# Tuning a minibinder against PTS sugar transporter subunit IIB

The target was PTS sugar transporter subunit IIB from Lactobacillaceae.

Target sequence: MSIVSLRIDNRLLHGIVATQWAPLITPSRIMVIDNEVADDAMLKNSMRLGKPAGMALSIINESVALDHFSKHMYDSQKVFVIVRHPQIILNMLNSGLEIPSITLGGTVSPDDLNSAIKISSRAYITQAELPIYEAILESGTPIFSQYVPSDKSIDVSTVIKES

Starting minibinder: DEDLIRRFEEFVEEFIEKNFDKPFDEVVLYYDSGSGRYVVELVKDDKPVEFPESFKQELLRKFLEAERQ

The predicted pose of the binder on its target:
């Protein structure tokens, strides 16, 4: 068992994730997988300052993450994965990783709100992203939208079908 | 076992903070079935950190000694 939860969040590891989601999930490891942040020492250092006590933190790119999972390096751990690009999730699934559920937390507001699907007050799916989300859902991995734990959970597949 | 791994990783992170300017991106203790041993993997700037295996084993030994106290 490795991945216990995965969250999509455009701010990656930030306040509500560190203080509300991580304590609820109780992982042994938080894993930020992002190709841009992994190359930015200032962003990595800033994000590491927010690490919850008692949890390990990985801030790595996609290639490193997939390589380390393929080596079974996290098999004894409970890993909470955070991404901002849904393509990374699809690549993880295609590599054979199991992801029990996905939380759609927050996304960047799209330039054209009329062309995007509004899932919740903090989450949109753009037309460009829609095929990626559909492929994830077709794999059998559920996606629920929830910004903070007290929010009502919204089934993303339902919203996509009705839009 | 998960608790022990967590404590070792914290030990390594503290050691790095005391002895180096910047934290590593990832520290992982895991069982490598190929070698039949526990291994420490350290990543900085998307690359494994090249330490001699003797250094990694010494670090593990220091951790285990600290745990006995």
């Amino acid at each position: 068992m490795s991945i216990v939860s995965l969250r999509i969040d455009n701010r990656l590891l930030h306040g509500i994730v560190a203080t509300q989601w991580a304590p609820l999930i109780t992982p042994s490891r938080i894993m930020v997988i992002d190709n841009e942040v992994a190359d930015d020492a200032m962003l990595k250092n800033s994000m590491r300052l927010g690490k919850p006590a008692g949890m390990a933190l990985s801030i790595i790119n996609e290639s490193v993450a997939l390589d380390h999972f393929s080596k079974h390096m996290y098999d004894s751990q409970k890993v909470f994965v955070i991404v901002r690009h849904p393509q990374i999730i699809l690549n993880m699934l295609n590599s054979g990783l199991e992801i029990p559920s996905i939380t759609l937390g927050g996304t960047v507001s799209p330039d054209d709100l009329n062309s995007a699907i509004k899932i919740s007050s903090r989450a949109y799916i753009t037309q460009a992203e829609l095929p990626i989300y559909e492929a994830i859902l077709e794999s059998g991995t559920p996606i629920f939208s929830q910004y903070v734990p007290s929010d009502k959970s919204i089934d993303v597949s339902t919203v996509i079908k009705e839009s | 076992d998960e608790d022990l791994i967590r404590r070792f990783e914290e030990f390594v992170e503290e050691f790095i903070e005391k002895n180096f300017d910047k934290p590593f991106d990832e520290v992982v203790l895991y069982y490598d079935s190929g070698s039949g041993r526990y291994v420490v993997e350290l990543v900085k700037d998307d690359k494994p950190v090249e330490f001699p295996e003797s250094f990694k084993q010494e670090l593990l030994r220091k951790f285990l000694e600290a745990e006995r106290q």

Every structure and every verdict on binding here came from computation, not measurement.

## The binder's first helix

Trial 1 made E9D+D45P. Judged against the running best, then the starting design, the variant's predicted hold was looser. In the binder's first helix, the shorter D9 kept E9's salt bridge to target R29 and packed against target A56, but lost the hydrogen bond to target Q77. In a binder loop, P45 gave up D45's salt bridge to target K44. Either loss could have mattered, and neither change was kept.

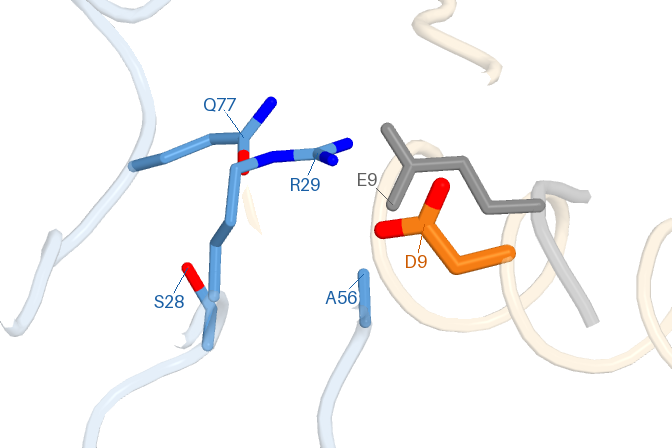
E9D near target S28, R29, A56 and Q77, with the old side chain gray, the new one orange and target residues blue. These views use one predicted model apiece and draw its polar contacts as dashes; the description keeps to bonds found in a majority of the models.

Trial 2 made E10I. In the prediction, this variant behaved as a greatly improved binder. E10 had only grazed target G54 and M55, whereas I10 packed against both. A branched hydrocarbon probably suited this loop because it could cover the surface without burying a charge. One turn along, binder E13 gained a salt bridge to target R48 and packing against target K51 and A56. E10I became the running best.

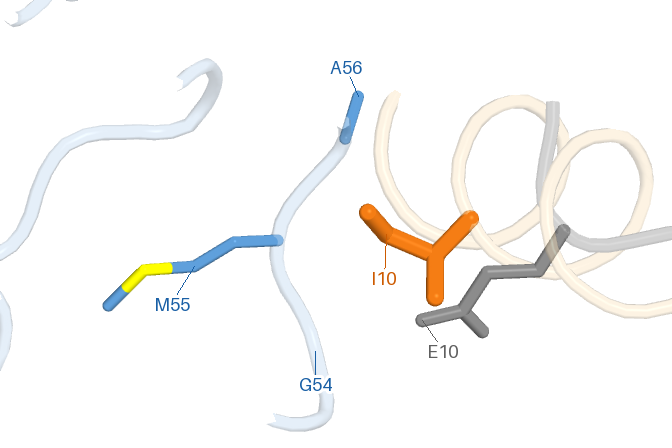
E10I with target G54, M55 and A56.

Trial 3 made E2K, which was predicted to associate more readily than the running best. Neither side chain at this position near the helix's start held a steady target contact, so the cause was unclear. Elsewhere, binder R6 gained packing against target Q77, and binder E13 formed a salt bridge to target K51. E2K was carried forward.

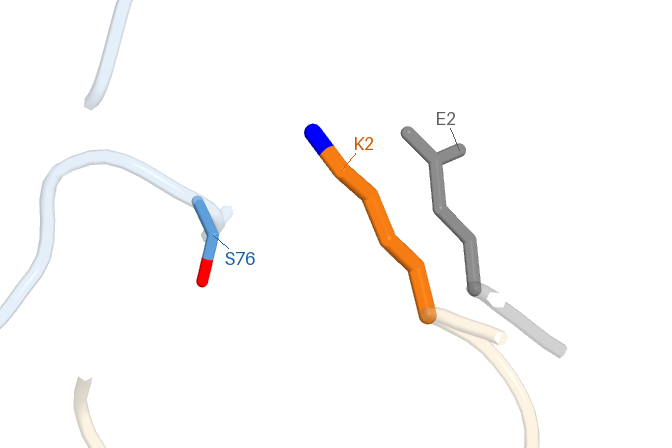
E2K with target S76.

Trial 4 made E14R. The variant's predicted hold was neither appreciably firmer nor looser than that of the running best. Position 14 had no lasting contact with either charge, although binder R6 gained a hydrogen bond to target Q77. The change was set aside.

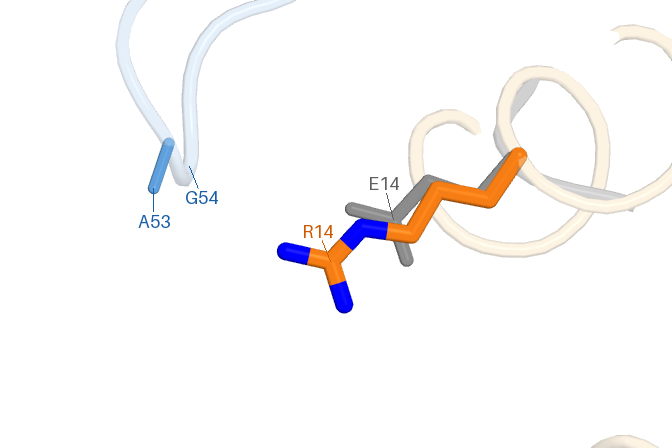
E14R with target A53 and G54.

## The helices and the loop before the first strand

Trial 5 made I5K+P23T. The variant behaved as a severely compromised binder in the model. K5, in the first helix, merely brushed target S76, where I5 had made no steady contact. In the loop, P23 had rested on target A41, but T23 lay against target R48. Binder I10 also lost its packing on target A56. This trial could not apportion the damage between the changes, and both were dropped.

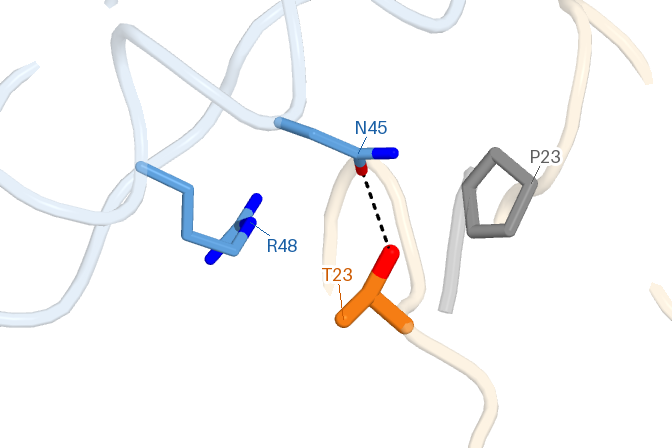
P23T with target N45 and R48, the old binder overlaid on the new pose.

Trial 6 made I10A, which was predicted to associate far less readily than the running best. I10 had covered target G54, M55 and A56, while alanine scarcely reached G54. The salt bridge from binder E13 to target K51 also disappeared. Together with trial 2, this suggested that position 10 needed nonpolar bulk, and that removing the glutamate's charge was not enough. I10 stayed.

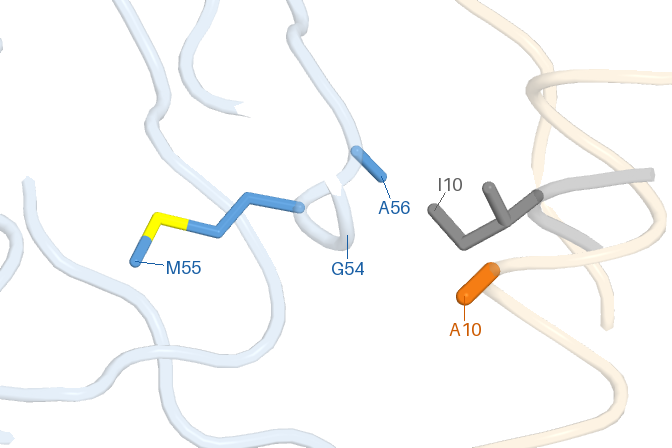
I10A with target G54, M55 and A56.

Trial 7 made A66L. Against the running best, the variant's computed hold was about the same. Neither residue engaged the target from this site in the binder's second helix. Binder E17 gained a salt bridge to target K51, while binder E9 lost its links to target R29 and Q77. A66L was not kept.

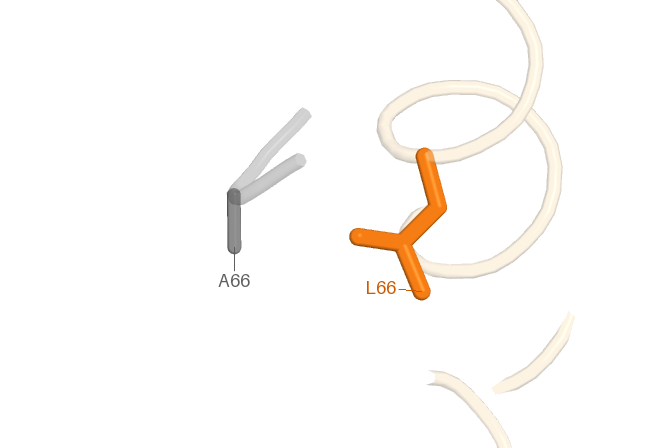
A66L with the old binder overlaid on the new pose and no target residue close enough to draw.

Trial 8 made E14R+K22E. The variant was predicted to behave as an improved binder. R14 again had no steady contact. In the loop, K22 had skimmed target N45, R48 and L49, whereas E22 made no lasting contact, and binder E17 gained a salt bridge to target K51. Since E14R alone had made little difference, the gain probably depended on K22E, alone or in combination. Removing a positive charge near target R48 may have eased repulsion. Both changes entered the running best.

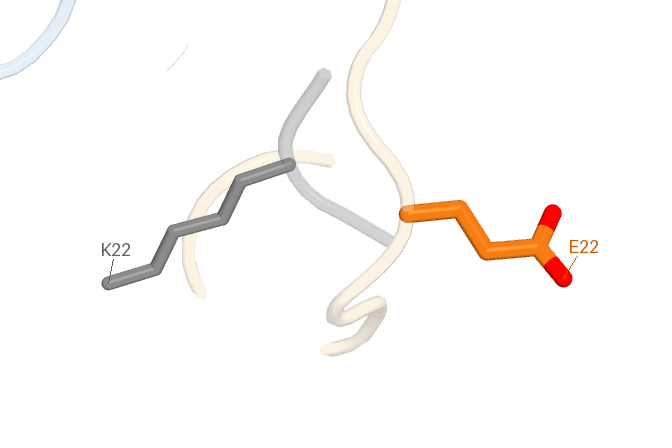
K22E with the old binder overlaid on the new pose and no target residue close enough to draw.

Trial 9 made F15Y, which was predicted to associate about as readily as the running best. Neither aromatic ring engaged the target from this first-helix position, so the added hydroxyl apparently had little to offer. F15 was retained.

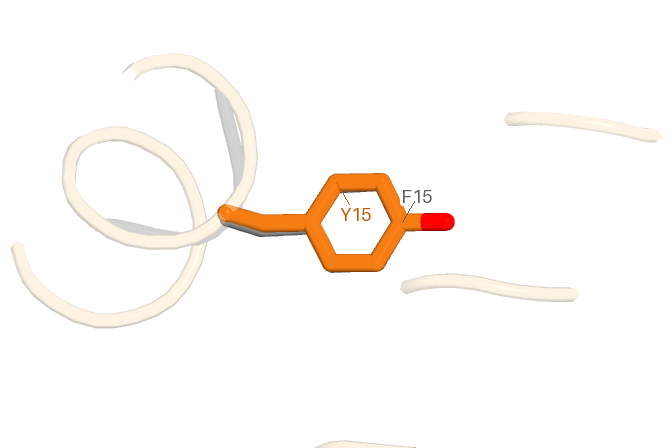
F15Y, with no target residue close enough to draw.

## The loop facing target A41 and R48

Trial 10 made P23T alone. The variant's predicted hold was much looser than that of the running best. T23 exchanged proline's packing on target A41 for packing and a hydrogen bond with target R48. Meanwhile, binder I10 lost its packing on target M55 and A56, and binder E13 lost its salt bridge to target R48. Proline restricts the backbone, so it may have held the loop in a shape that let the first helix seat properly. The new hydrogen bond did not compensate, and P23 stayed.

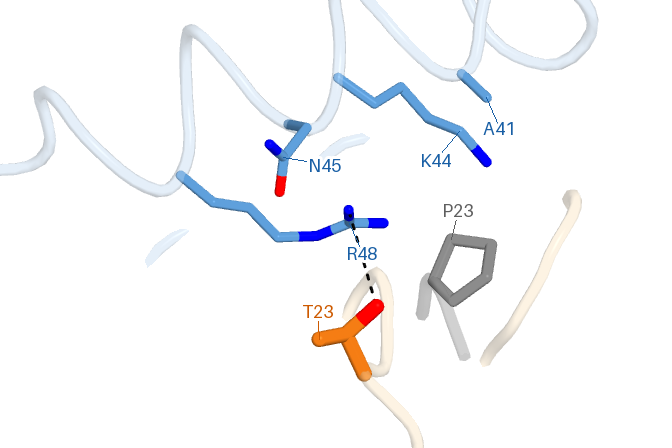
P23T with target A41, K44, N45 and R48.

Trial 11 made E9T+P23T. In the prediction, the variant behaved as a badly compromised binder. The short, neutral T9 packed against target A56 but lacked E9's salt bridge to target R29 and hydrogen bond to target Q77. T23 again left target A41 for R48. Because P23T had been very costly alone, the effect of E9T remained uncertain. Neither was kept.

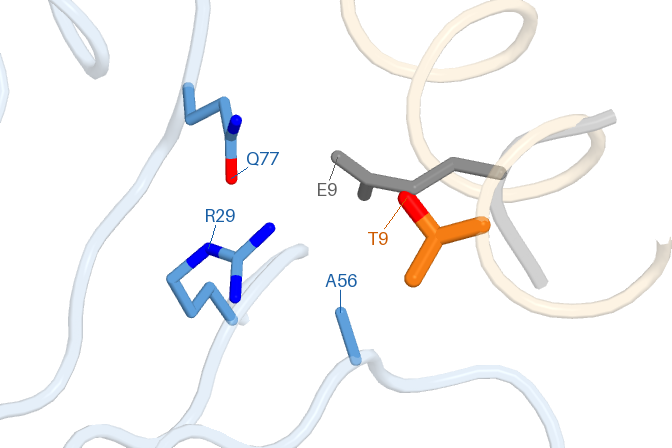
E9T with target R29, A56 and Q77.

Trial 12 made P23T+Y31M, a variant predicted to associate far less readily than the running best. Position 31, in the binder's first strand, had no steady contact before or after. T23 lost the packing on target A41 and only grazed target R48, while binder I10 and E13 suffered the same losses as in trial 10. P23T was the likely cause, and both changes were discarded.

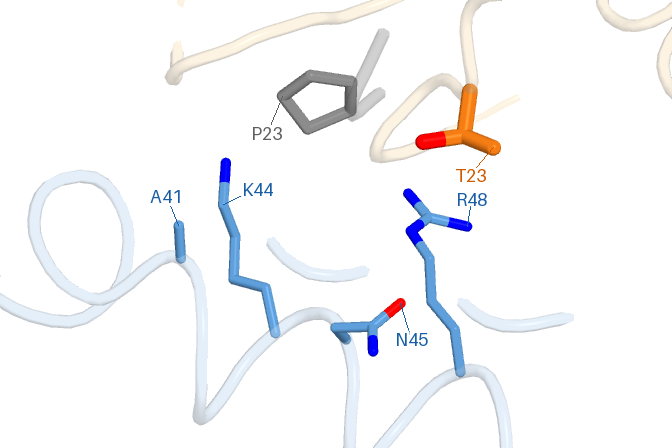
P23T with target A41, K44, N45 and R48.

Trial 13 made F24A. Judged against the running best, the variant's modelled hold was far looser. F24 had packed against target R48, whose long side chain and flat charged group can suit an aromatic neighbour, but A24 hardly reached it. Binder I10 again lost its packing on target M55 and A56, and binder E13 its salt bridge to target R48. The ring may therefore have helped position the helix too. F24 stayed.

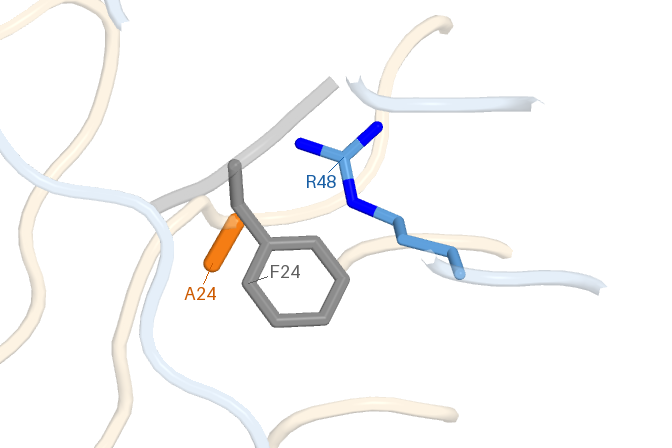
F24A with target R48.

## Charged residues along the first helix

Trial 14 made R6D+L60Y. The variant behaved as a compromised binder in the model. R6 had packed against target Q77 and hydrogen-bonded to it, whereas the much shorter D6 only brushed target S28 and Q77. Position 60, in the second helix, had no steady contact either way. The contacts pointed toward R6D, but it was not tested alone. Neither change was kept.

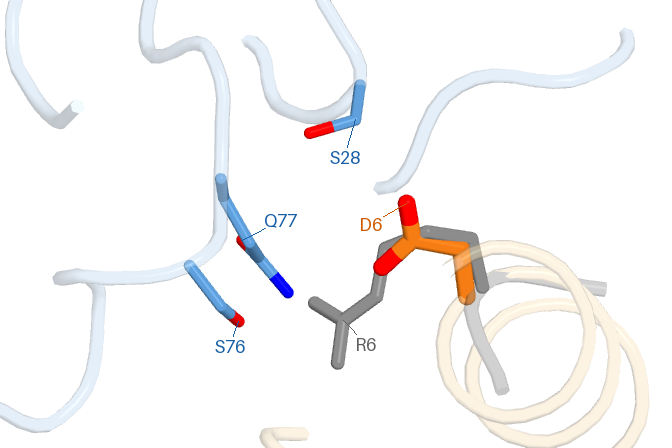
R6D with target S28, S76 and Q77.

Trial 15 made R6D+F24A, a variant predicted to associate much less readily than the running best. D6 lost the contacts with target Q77. A24 made a backbone hydrogen bond to target R48 in place of the ring's packing, and binder E13 lost its salt bridge to that arginine. F24A alone had caused a large drop, so the share due to R6D was unclear. Both were dropped.

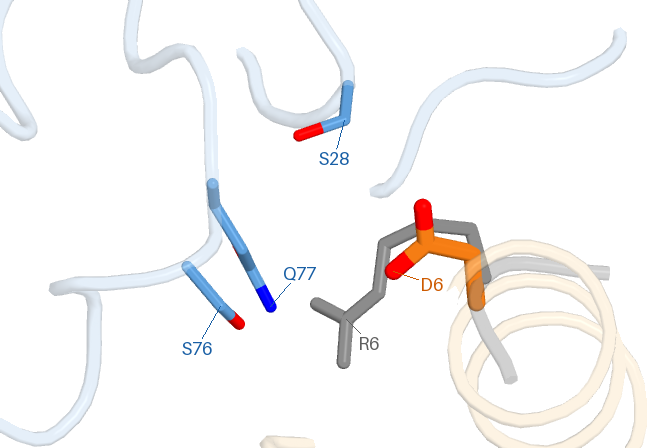
R6D with target S28, S76 and Q77.

Trial 16 made E17A. The variant's predicted hold was about as firm as that of the running best. Alanine gave up E17's packing on target R48 and its salt bridges to target R48 and K51. The contacts did not explain this tolerance, though binder E13 paired with the same residues and may have sufficed. E17A was not adopted.

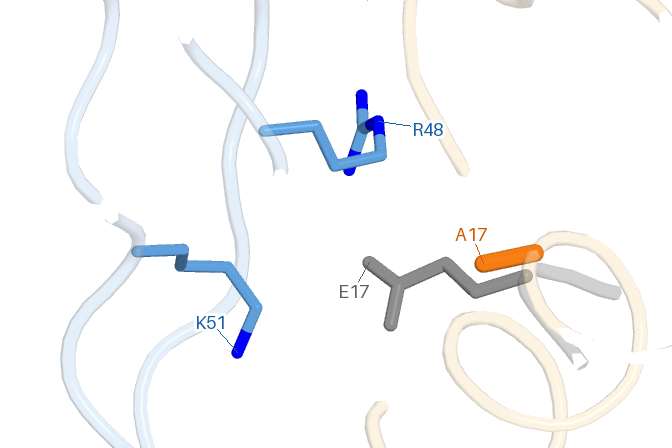
E17A with target R48 and K51.

## The interface as a whole

The overall best design carried E2K+E10I+E14R+K22E. It was predicted to bind far better than the starting design, with a confidently modelled interface.

Final sequence: DKDLIRRFEIFVERFIEKNFDEPFDEVVLYYDSGSGRYVVELVKDDKPVEFPESFKQELLRKFLEAERQ

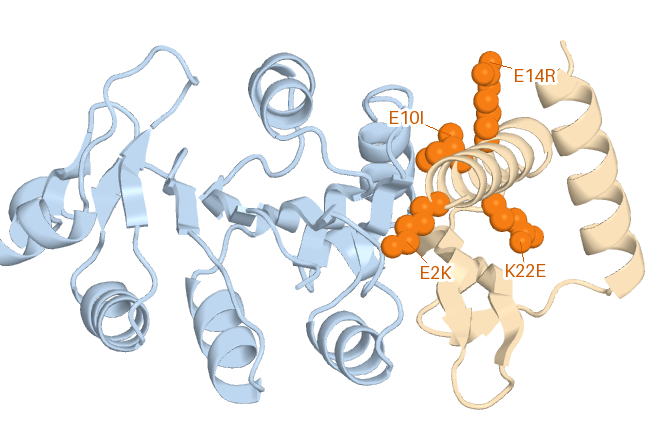
The whole final complex, with the target pale blue, the binder pale orange and side chains that differ from the start as orange spheres.

The predictions most clearly favored a bulky nonpolar side chain at binder position 10 against target G54, M55 and A56, proline at 23 against target A41, and an aromatic ring at 24 against target R48. They also favored lysine over glutamate at 2 and, alongside R14, glutamate over lysine at 22.

Less certainly, they favored long side chains at binder positions 6 and 9: arginine reaching target Q77, and glutamate reaching target R29 and Q77. Binder E13 paired with target R48 and K51, while E17 appeared dispensable.

The binder's first strand was also central to the model, although its contacting residues were never varied. Binder D25 formed a salt bridge to target K44 and a backbone hydrogen bond to target I59. Binder E26 paired with target R29 and hydrogen-bonded to target S58, H68 and Y74, while binder V28 and Y30 covered target M73.

The predictions argued against alanine or glutamate at 10, threonine at 23 and alanine at 24. For this target, they favored keeping the helix and loop packed in place over adding polar contacts at the expense of that packing.